Shaping a two-helix minibinder against a Bradyrhizobium VCBS repeat-containing protein

How does a pair of helices grip a surface that is partly oily and partly charged? That was the problem posed by the VCBS repeat-containing protein from Bradyrhizobium, where the site mixed aromatic and aliphatic side chains with lysines, arginines and exposed loop backbone.

The target sequence was: MRLRTFARNTVRKIDLTGDGREDYIVDFQDTKCGDRQPTFCGTGGCVMKILVMLPDGSVREVFDGYVRGYKIMVPPVKRGAARTVRFDLHGSFCGGFGPQACWKTKAITATSFAFEQP

The 66-residue starting binder was: NQDIKTLIILILVLTEMLRKAIIKIKEEIKKGKRHSKRGKKLIQYAKDLIEQLYYFITELIKELKQ

A model of the two together, with the target as the first chain:
Amino acid sequence: MRLRTFARNTVRKIDLTGDGREDYIVDFQDTKCGDRQPTFCGTGGCVMKILVMLPDGSVREVFDGYVRGYKIMVPPVKRGAARTVRFDLHGSFCGGFGPQACWKTKAITATSFAFEQP
Amino acid sequence: NQDIKTLIILILVLTEMLRKAIIKIKEEIKKGKRHSKRGKKLIQYAKDLIEQLYYFITELIKELKQ
Repeated sequence: MRLRTFARNTVRKIDLTGDGREDYIVDFQDTKCGDRQPTFCGTGGCVMKILVMLPDGSVREVFDGYVRGYKIMVPPVKRGAARTVRFDLHGSFCGGFGPQACWKTKAITATSFAFEQP
Repeated sequence: NQDIKTLIILILVLTEMLRKAIIKIKEEIKKGKRHSKRGKKLIQYAKDLIEQLYYFITELIKELKQ
């Protein structure tokens, strides 16, 4: 029997939108297990999802994509402002080849988004 | 309880991923491509999702008994 990475390393709880409600980042980069390659990863990195808590208590998926990493940028000076996330992406999202360094940033709101390849 | 919330979120996410994978597998079966390289990869992906769901559901049950 193989052990999988426990959920604590995969789900991060944080207020991303600044509304005081707990939002979620689901990042599959730590789901590697045993001698088998991770199912959720490829050349563009691993699956990442961002889920935002709405005022009615429901959860909305605002981002779903492959990323090579992410960083939550320095907190905003103004309390209650949305957090900005930097996403490390496959180089094709910057018009280049896969190994090219490529990142994009987005302030996290309840509006869904995706990055486009040029 | 934070551990319970974390497990519920992950189970919901994995369940949706499995639902989408099953749709793709059904399409490959309709094409007669169940045993193709893509068909085998999709089926293995679905099996891995089921294994992870089983693990996290089991952990949720343990947390609910505490």

Every structure, and every judgment that binding rose, fell or held, came from computation rather than measurement. Each mutant was made from the working design, meaning the best so far, and compared with it.

As a result of changing binder Asp3 to Glu, predicted affinity was neither gained nor lost. Neither acid made a lasting contact with the target from this loop position, and Asp3 stayed.

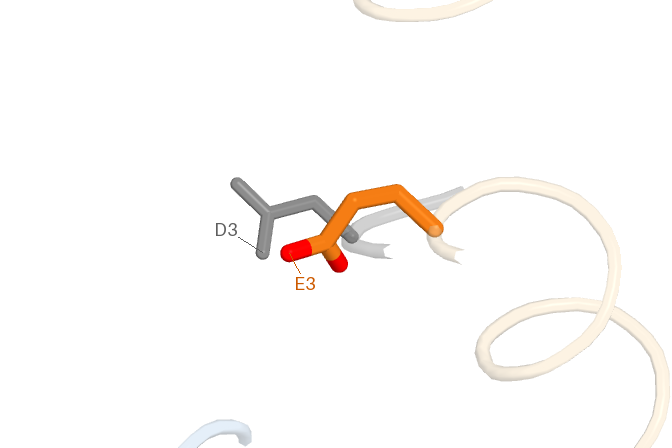
Asp3 to Glu is shown with the old side chain gray and the new one orange; target residues, blue in other close-ups, are too distant to appear. Throughout, dashed lines are the polar contacts of just the one model drawn; only those that persist from model to model count as bonds in the text.

The Gln44 to Tyr mutant had a computed affinity similar to the working design's. Both side chains only grazed target Arg36 from the second helix, so the ring apparently found little to cover. Gln44 was retained.

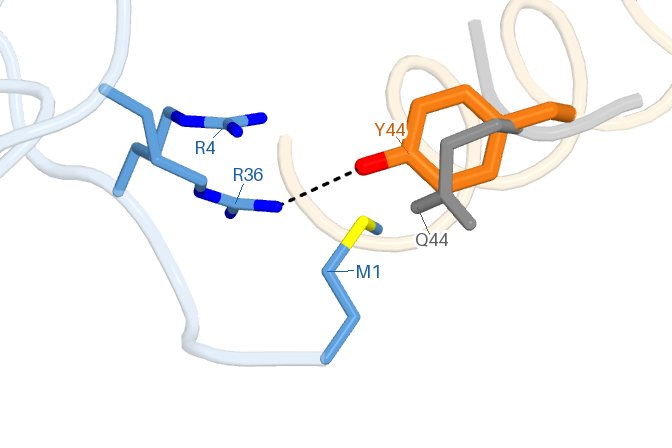
Gln44 to Tyr is shown with target Met1, Arg4 and Arg36.

For Thr6 to Leu, in the first helix, the predicted verdict was an equivalent binder. Leucine kept threonine's contact with target Val11, lost its hydrogen bond to target Lys13 and reached target Tyr24. The trade seemed even, and Thr6 remained.

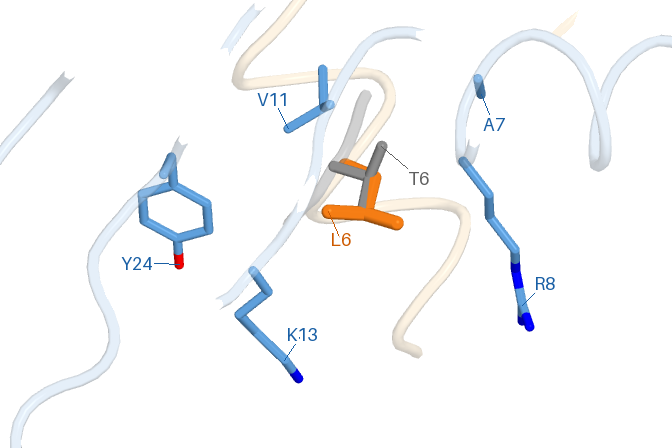
Thr6 to Leu is shown with target Val11, Lys13 and Tyr24.

Mutating Tyr55 to Leu left modelled binding essentially unchanged. On the second helix, a glancing contact with target Arg4 gave way to packing against target Leu3. The mutation was not kept.

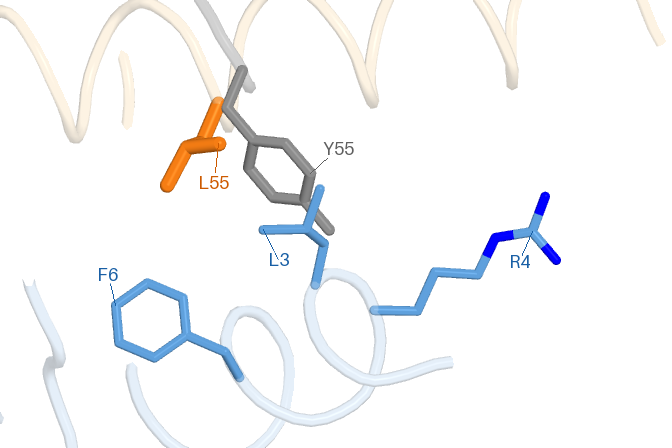
Tyr55 to Leu is shown with target Leu3, Arg4 and Phe6.

With Ile9 to Tyr, a great deal of predicted affinity was lost. Isoleucine had rested against target Tyr24 from the first helix, whereas the mutant could not be placed reliably. The larger ring may not have fitted, and Ile9 stayed.

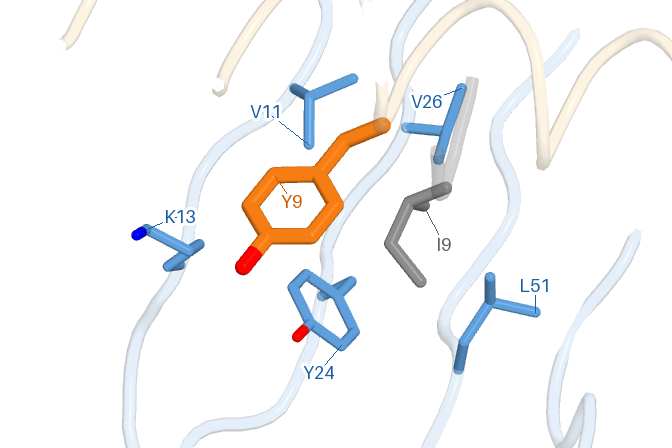
Ile9 to Tyr is shown with target Val11, Tyr24, Val26 and Leu51.

The double mutant Thr6 to Trp and Leu49 to Tyr had far lower computed affinity and was dropped. Thr6 had touched target Val11 and Lys13, and Leu49, on the second helix, target Phe40. No dependable arrangement emerged afterwards. Crowding was plausible, but neither mutation could be blamed alone.

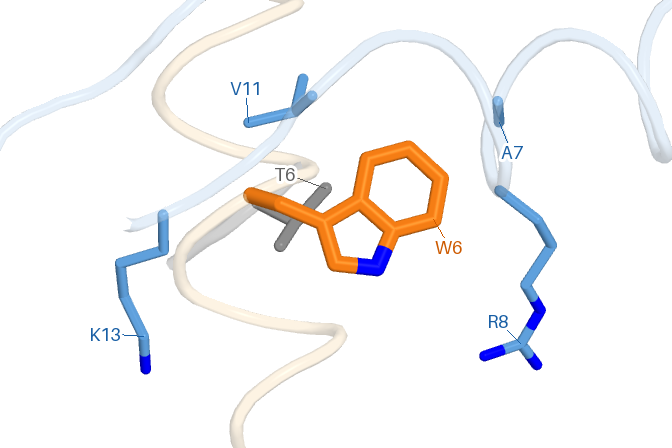
Thr6 to Trp is shown with target Ala7, Arg8, Val11 and Lys13.

For Met17 to Val, the prediction was a severely impaired binder. Methionine had extended from the first helix to target Phe28, Phe40 and Lys49; with valine, the binder's placement became uncertain. A short, branched side chain probably could not span that distance, and Met17 was retained.

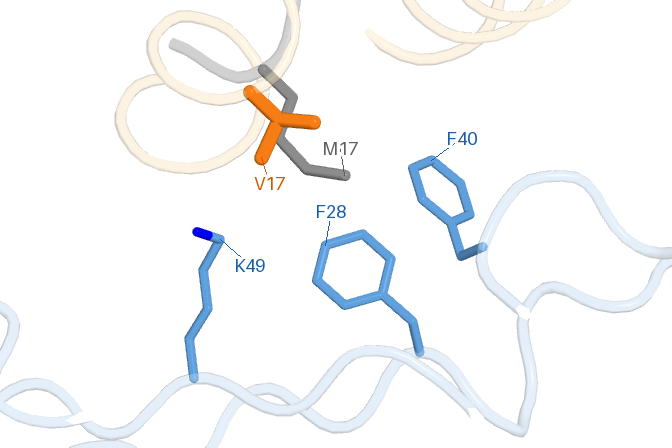
Met17 to Val is shown with target Phe28, Phe40 and Lys49.

Mutating Gln2 to Tyr greatly improved modelled binding. In the binder's opening loop, glutamine had hydrogen-bonded to target Lys13, while tyrosine bonded to the backbone of target Phe6. Binder Asp3 now formed a salt bridge with Lys13, and binder Ile9 added contact with target Val11. The loop seemed to gain separate anchors, outweighing some lost contacts on the second helix. This became the working design.

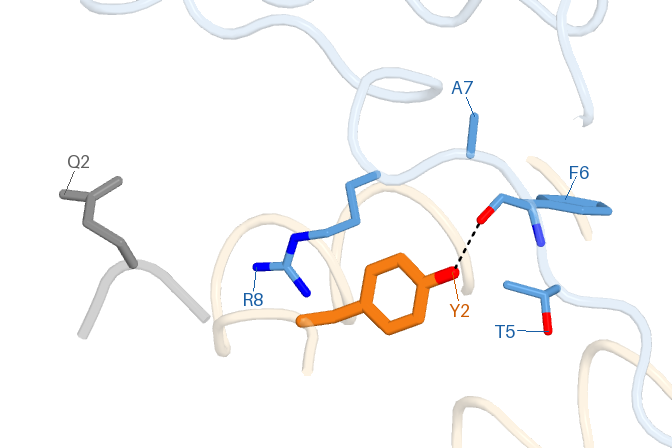
Gln2 to Tyr is shown with target Thr5, Phe6, Ala7 and Arg8, with the earlier binder overlaid on the mutant's pose.

Changing Gln52 to Trp brought no clear gain or loss in predicted affinity. On the second helix, tryptophan kept glutamine's contacts with target Arg4 and Phe6 and added target Cys33 and Phe40. The contacts did not explain why this earned nothing, and the mutation was set aside.

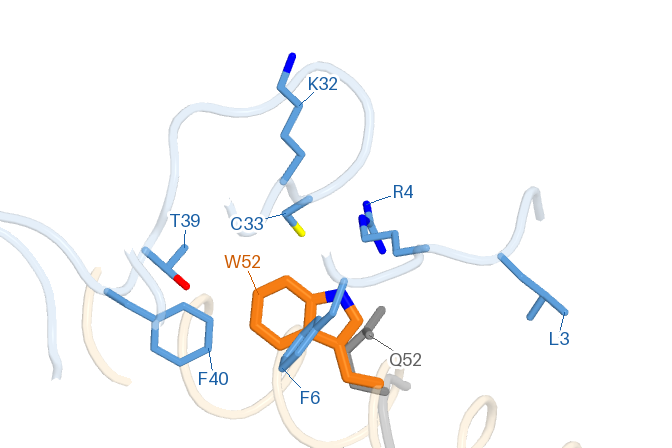
Gln52 to Trp is shown with target Arg4, Phe6, Cys33 and Phe40.

The Tyr45 to Leu mutant had lower computed affinity than the working design. Both residues lay against target Thr39 and Phe40 from the second helix, so the partners alone gave no explanation. Perhaps the flat ring covered them better. Tyr45 stayed.

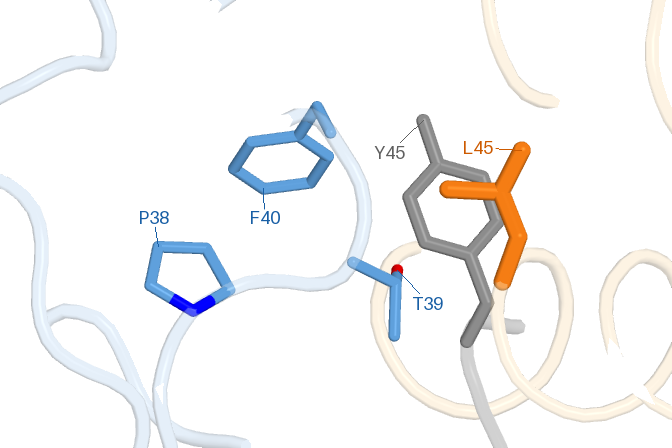
Tyr45 to Leu is shown with target Pro38, Thr39 and Phe40.

For Asp3 to His together with Asp48 to Asn, the predicted verdict was an impaired binder. His3 lost the salt bridge to target Lys13, and Asn48, on the second helix, exchanged the one to target Arg36 for hydrogen bonding and packing with target Thr39. Binder Tyr2 also lost its hydrogen bond. Removing negative charge likely hurt, though the mutations' effects could not be separated. Both aspartates remained.

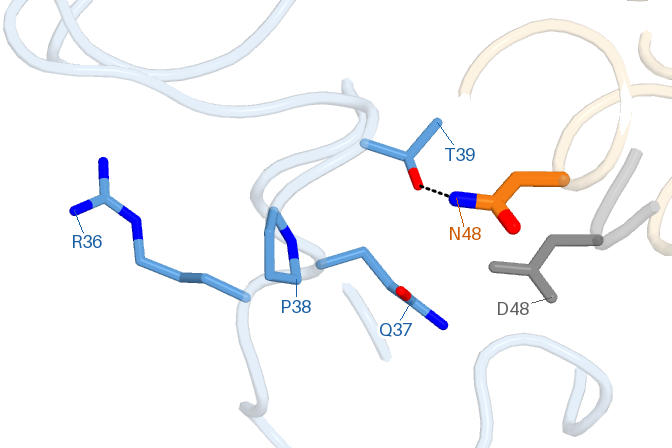
Asp48 to Asn is shown with target Arg36, Gln37, Pro38 and Thr39.

Mutating Glu63 to Lys left modelled binding about where it was. Neither residue engaged the target steadily from the end of the second helix, which presumably made the charge reversal harmless. Glu63 was retained.

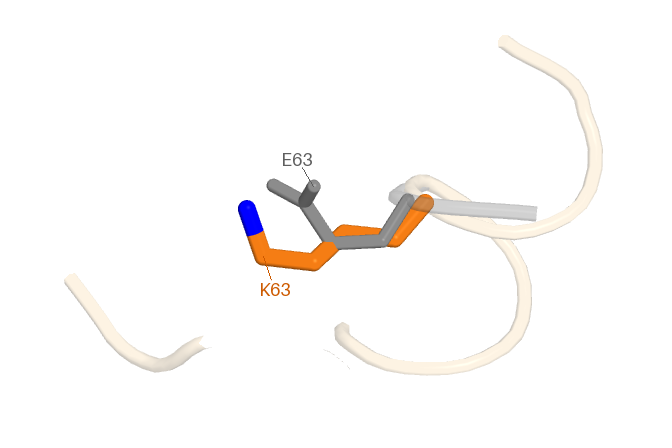
Glu63 to Lys is shown with no target residue near enough to draw.

As a result of Leu49 to Ile with Gln52 to Leu, predicted affinity was gained. Position 49 still touched target Phe40, while position 52 left target Arg4 and Phe6 for Phe28, Thr31, Cys33 and Phe40. The binder shifted, and its Tyr2 moved from the backbone of target Phe6 to that of Ala7 and Arg8. Leucine plausibly suited its largely nonpolar surroundings, but the credit belonged to the pair, and both were carried forward.

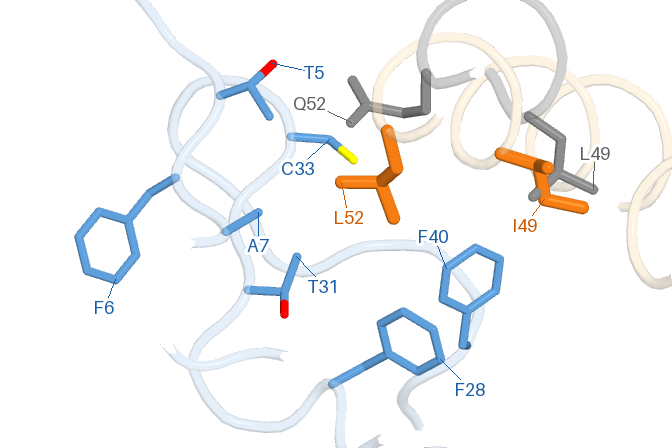
Leu49 to Ile and Gln52 to Leu are shown with target Phe28, Thr31, Cys33 and Phe40.

The Asp48 to Pro mutant had far lower computed affinity. Aspartate had formed a salt bridge with target Arg36, hydrogen-bonded to target Thr39 and lain against target Cys33, Pro38 and Phe40. Proline merely touched Cys33 and Thr39 and, lacking a backbone amide hydrogen, may also have disturbed the helix. Asp48 stayed.

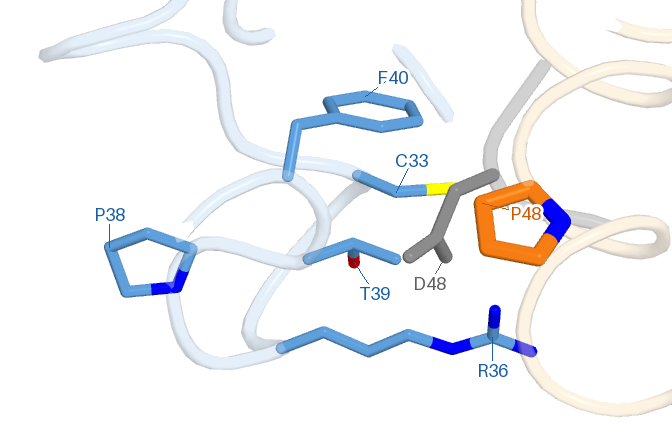
Asp48 to Pro is shown with target Cys33, Arg36, Thr39 and Phe40.

For Glu51 to Pro, the prediction was a poorer binder. Glutamate had paired with target Arg2 and touched target Cys33, whereas proline met target Leu3. Binder Leu52 also lost target Phe28 and Cys33, suggesting local distortion of the second helix. Glu51 was kept.

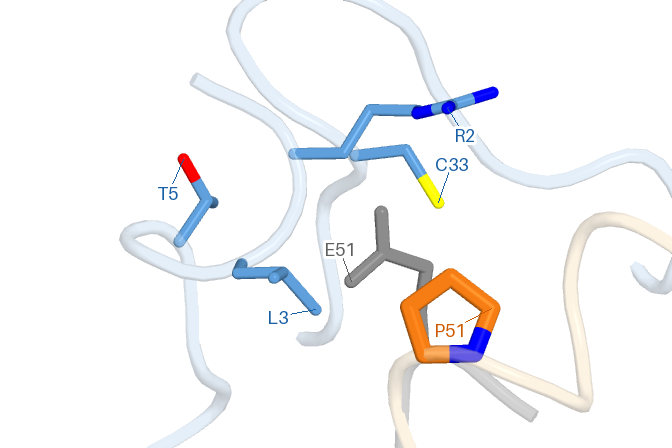
Glu51 to Pro is shown with target Arg2, Leu3, Thr5 and Cys33.

Mutating Leu10 to Arg weakened modelled binding. From the first helix, leucine had contacted target Val11 and Val26; arginine kept Val11 and hydrogen-bonded to target Thr10, while binder Tyr2 lost its hold on both Thr10 and Val11. The long, charged side chain may have competed with that tyrosine, and it was discarded.

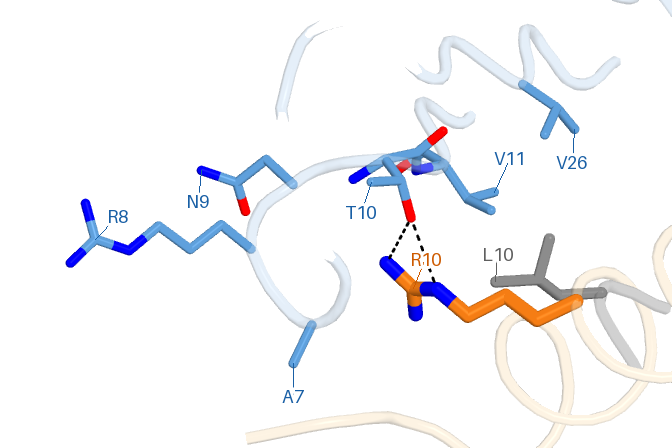
Leu10 to Arg is shown with target Thr10, Val11 and Val26.

With Leu10 to Ala, predicted affinity rose. Alanine gave up target Val26 and only brushed target Val11, but binder Ile9, Val13 and Phe56 gained contacts with target Val59, Leu51 and Val11, respectively. A smaller side chain probably let the helices settle closer, and this became the working design.

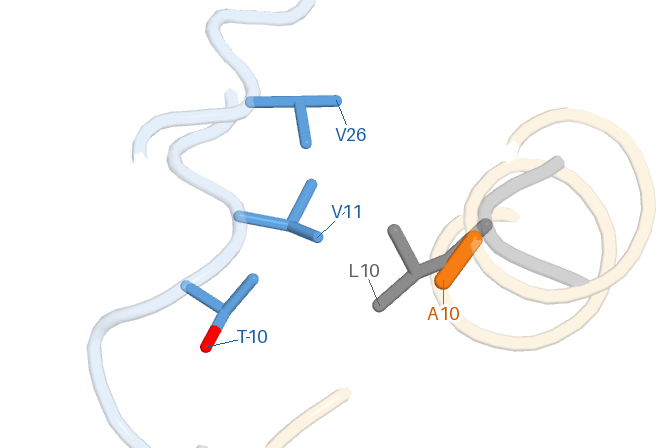
Leu10 to Ala is shown with target Thr10, Val11 and Val26.

The best design overall carried Gln2 to Tyr, Leu10 to Ala, Leu49 to Ile and Gln52 to Leu. It had a confidently modelled interface and was predicted to bind far better than the start.

Its sequence was: NYDIKTLIIAILVLTEMLRKAIIKIKEEIKKGKRHSKRGKKLIQYAKDIIELLYYFITELIKELKQ

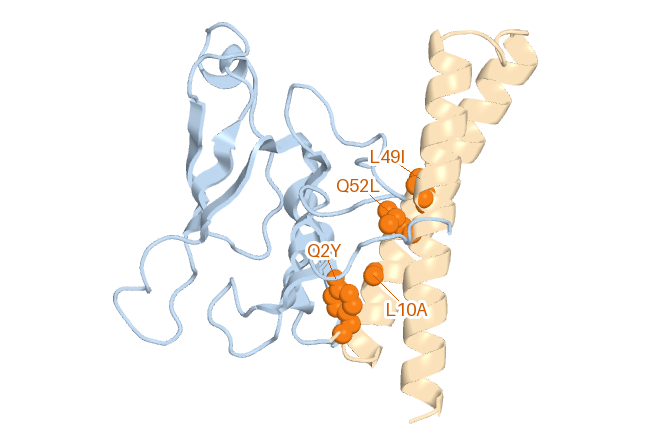
The whole complex is shown with the target pale blue, the binder pale orange and the side chains that differ from the start as orange spheres.

Taken together, the predictions favored a nonpolar core with polar anchors. In the binder's loop, that meant Tyr2 bonding to exposed target backbone and Asp3 facing target Lys13. On the first helix, it meant aliphatic Ile9 against target Tyr24, a small residue at position 10, and long, flexible Met17 reaching target Phe28 and Phe40. On the second, it meant aromatic Tyr45 and the aliphatic pair Ile49 and Leu52 around target Phe40, with Asp48 holding target Arg36 and Thr39.

Substitutions tried at binder positions 44, 55 and 63 made little predicted difference. What the predictions disfavored was a bulky ring at 9, arginine at 10, valine at 17, leucine at 45, large aromatics at 6 and 49 together, losing the acids at 3 and 48 together, and proline within the second helix.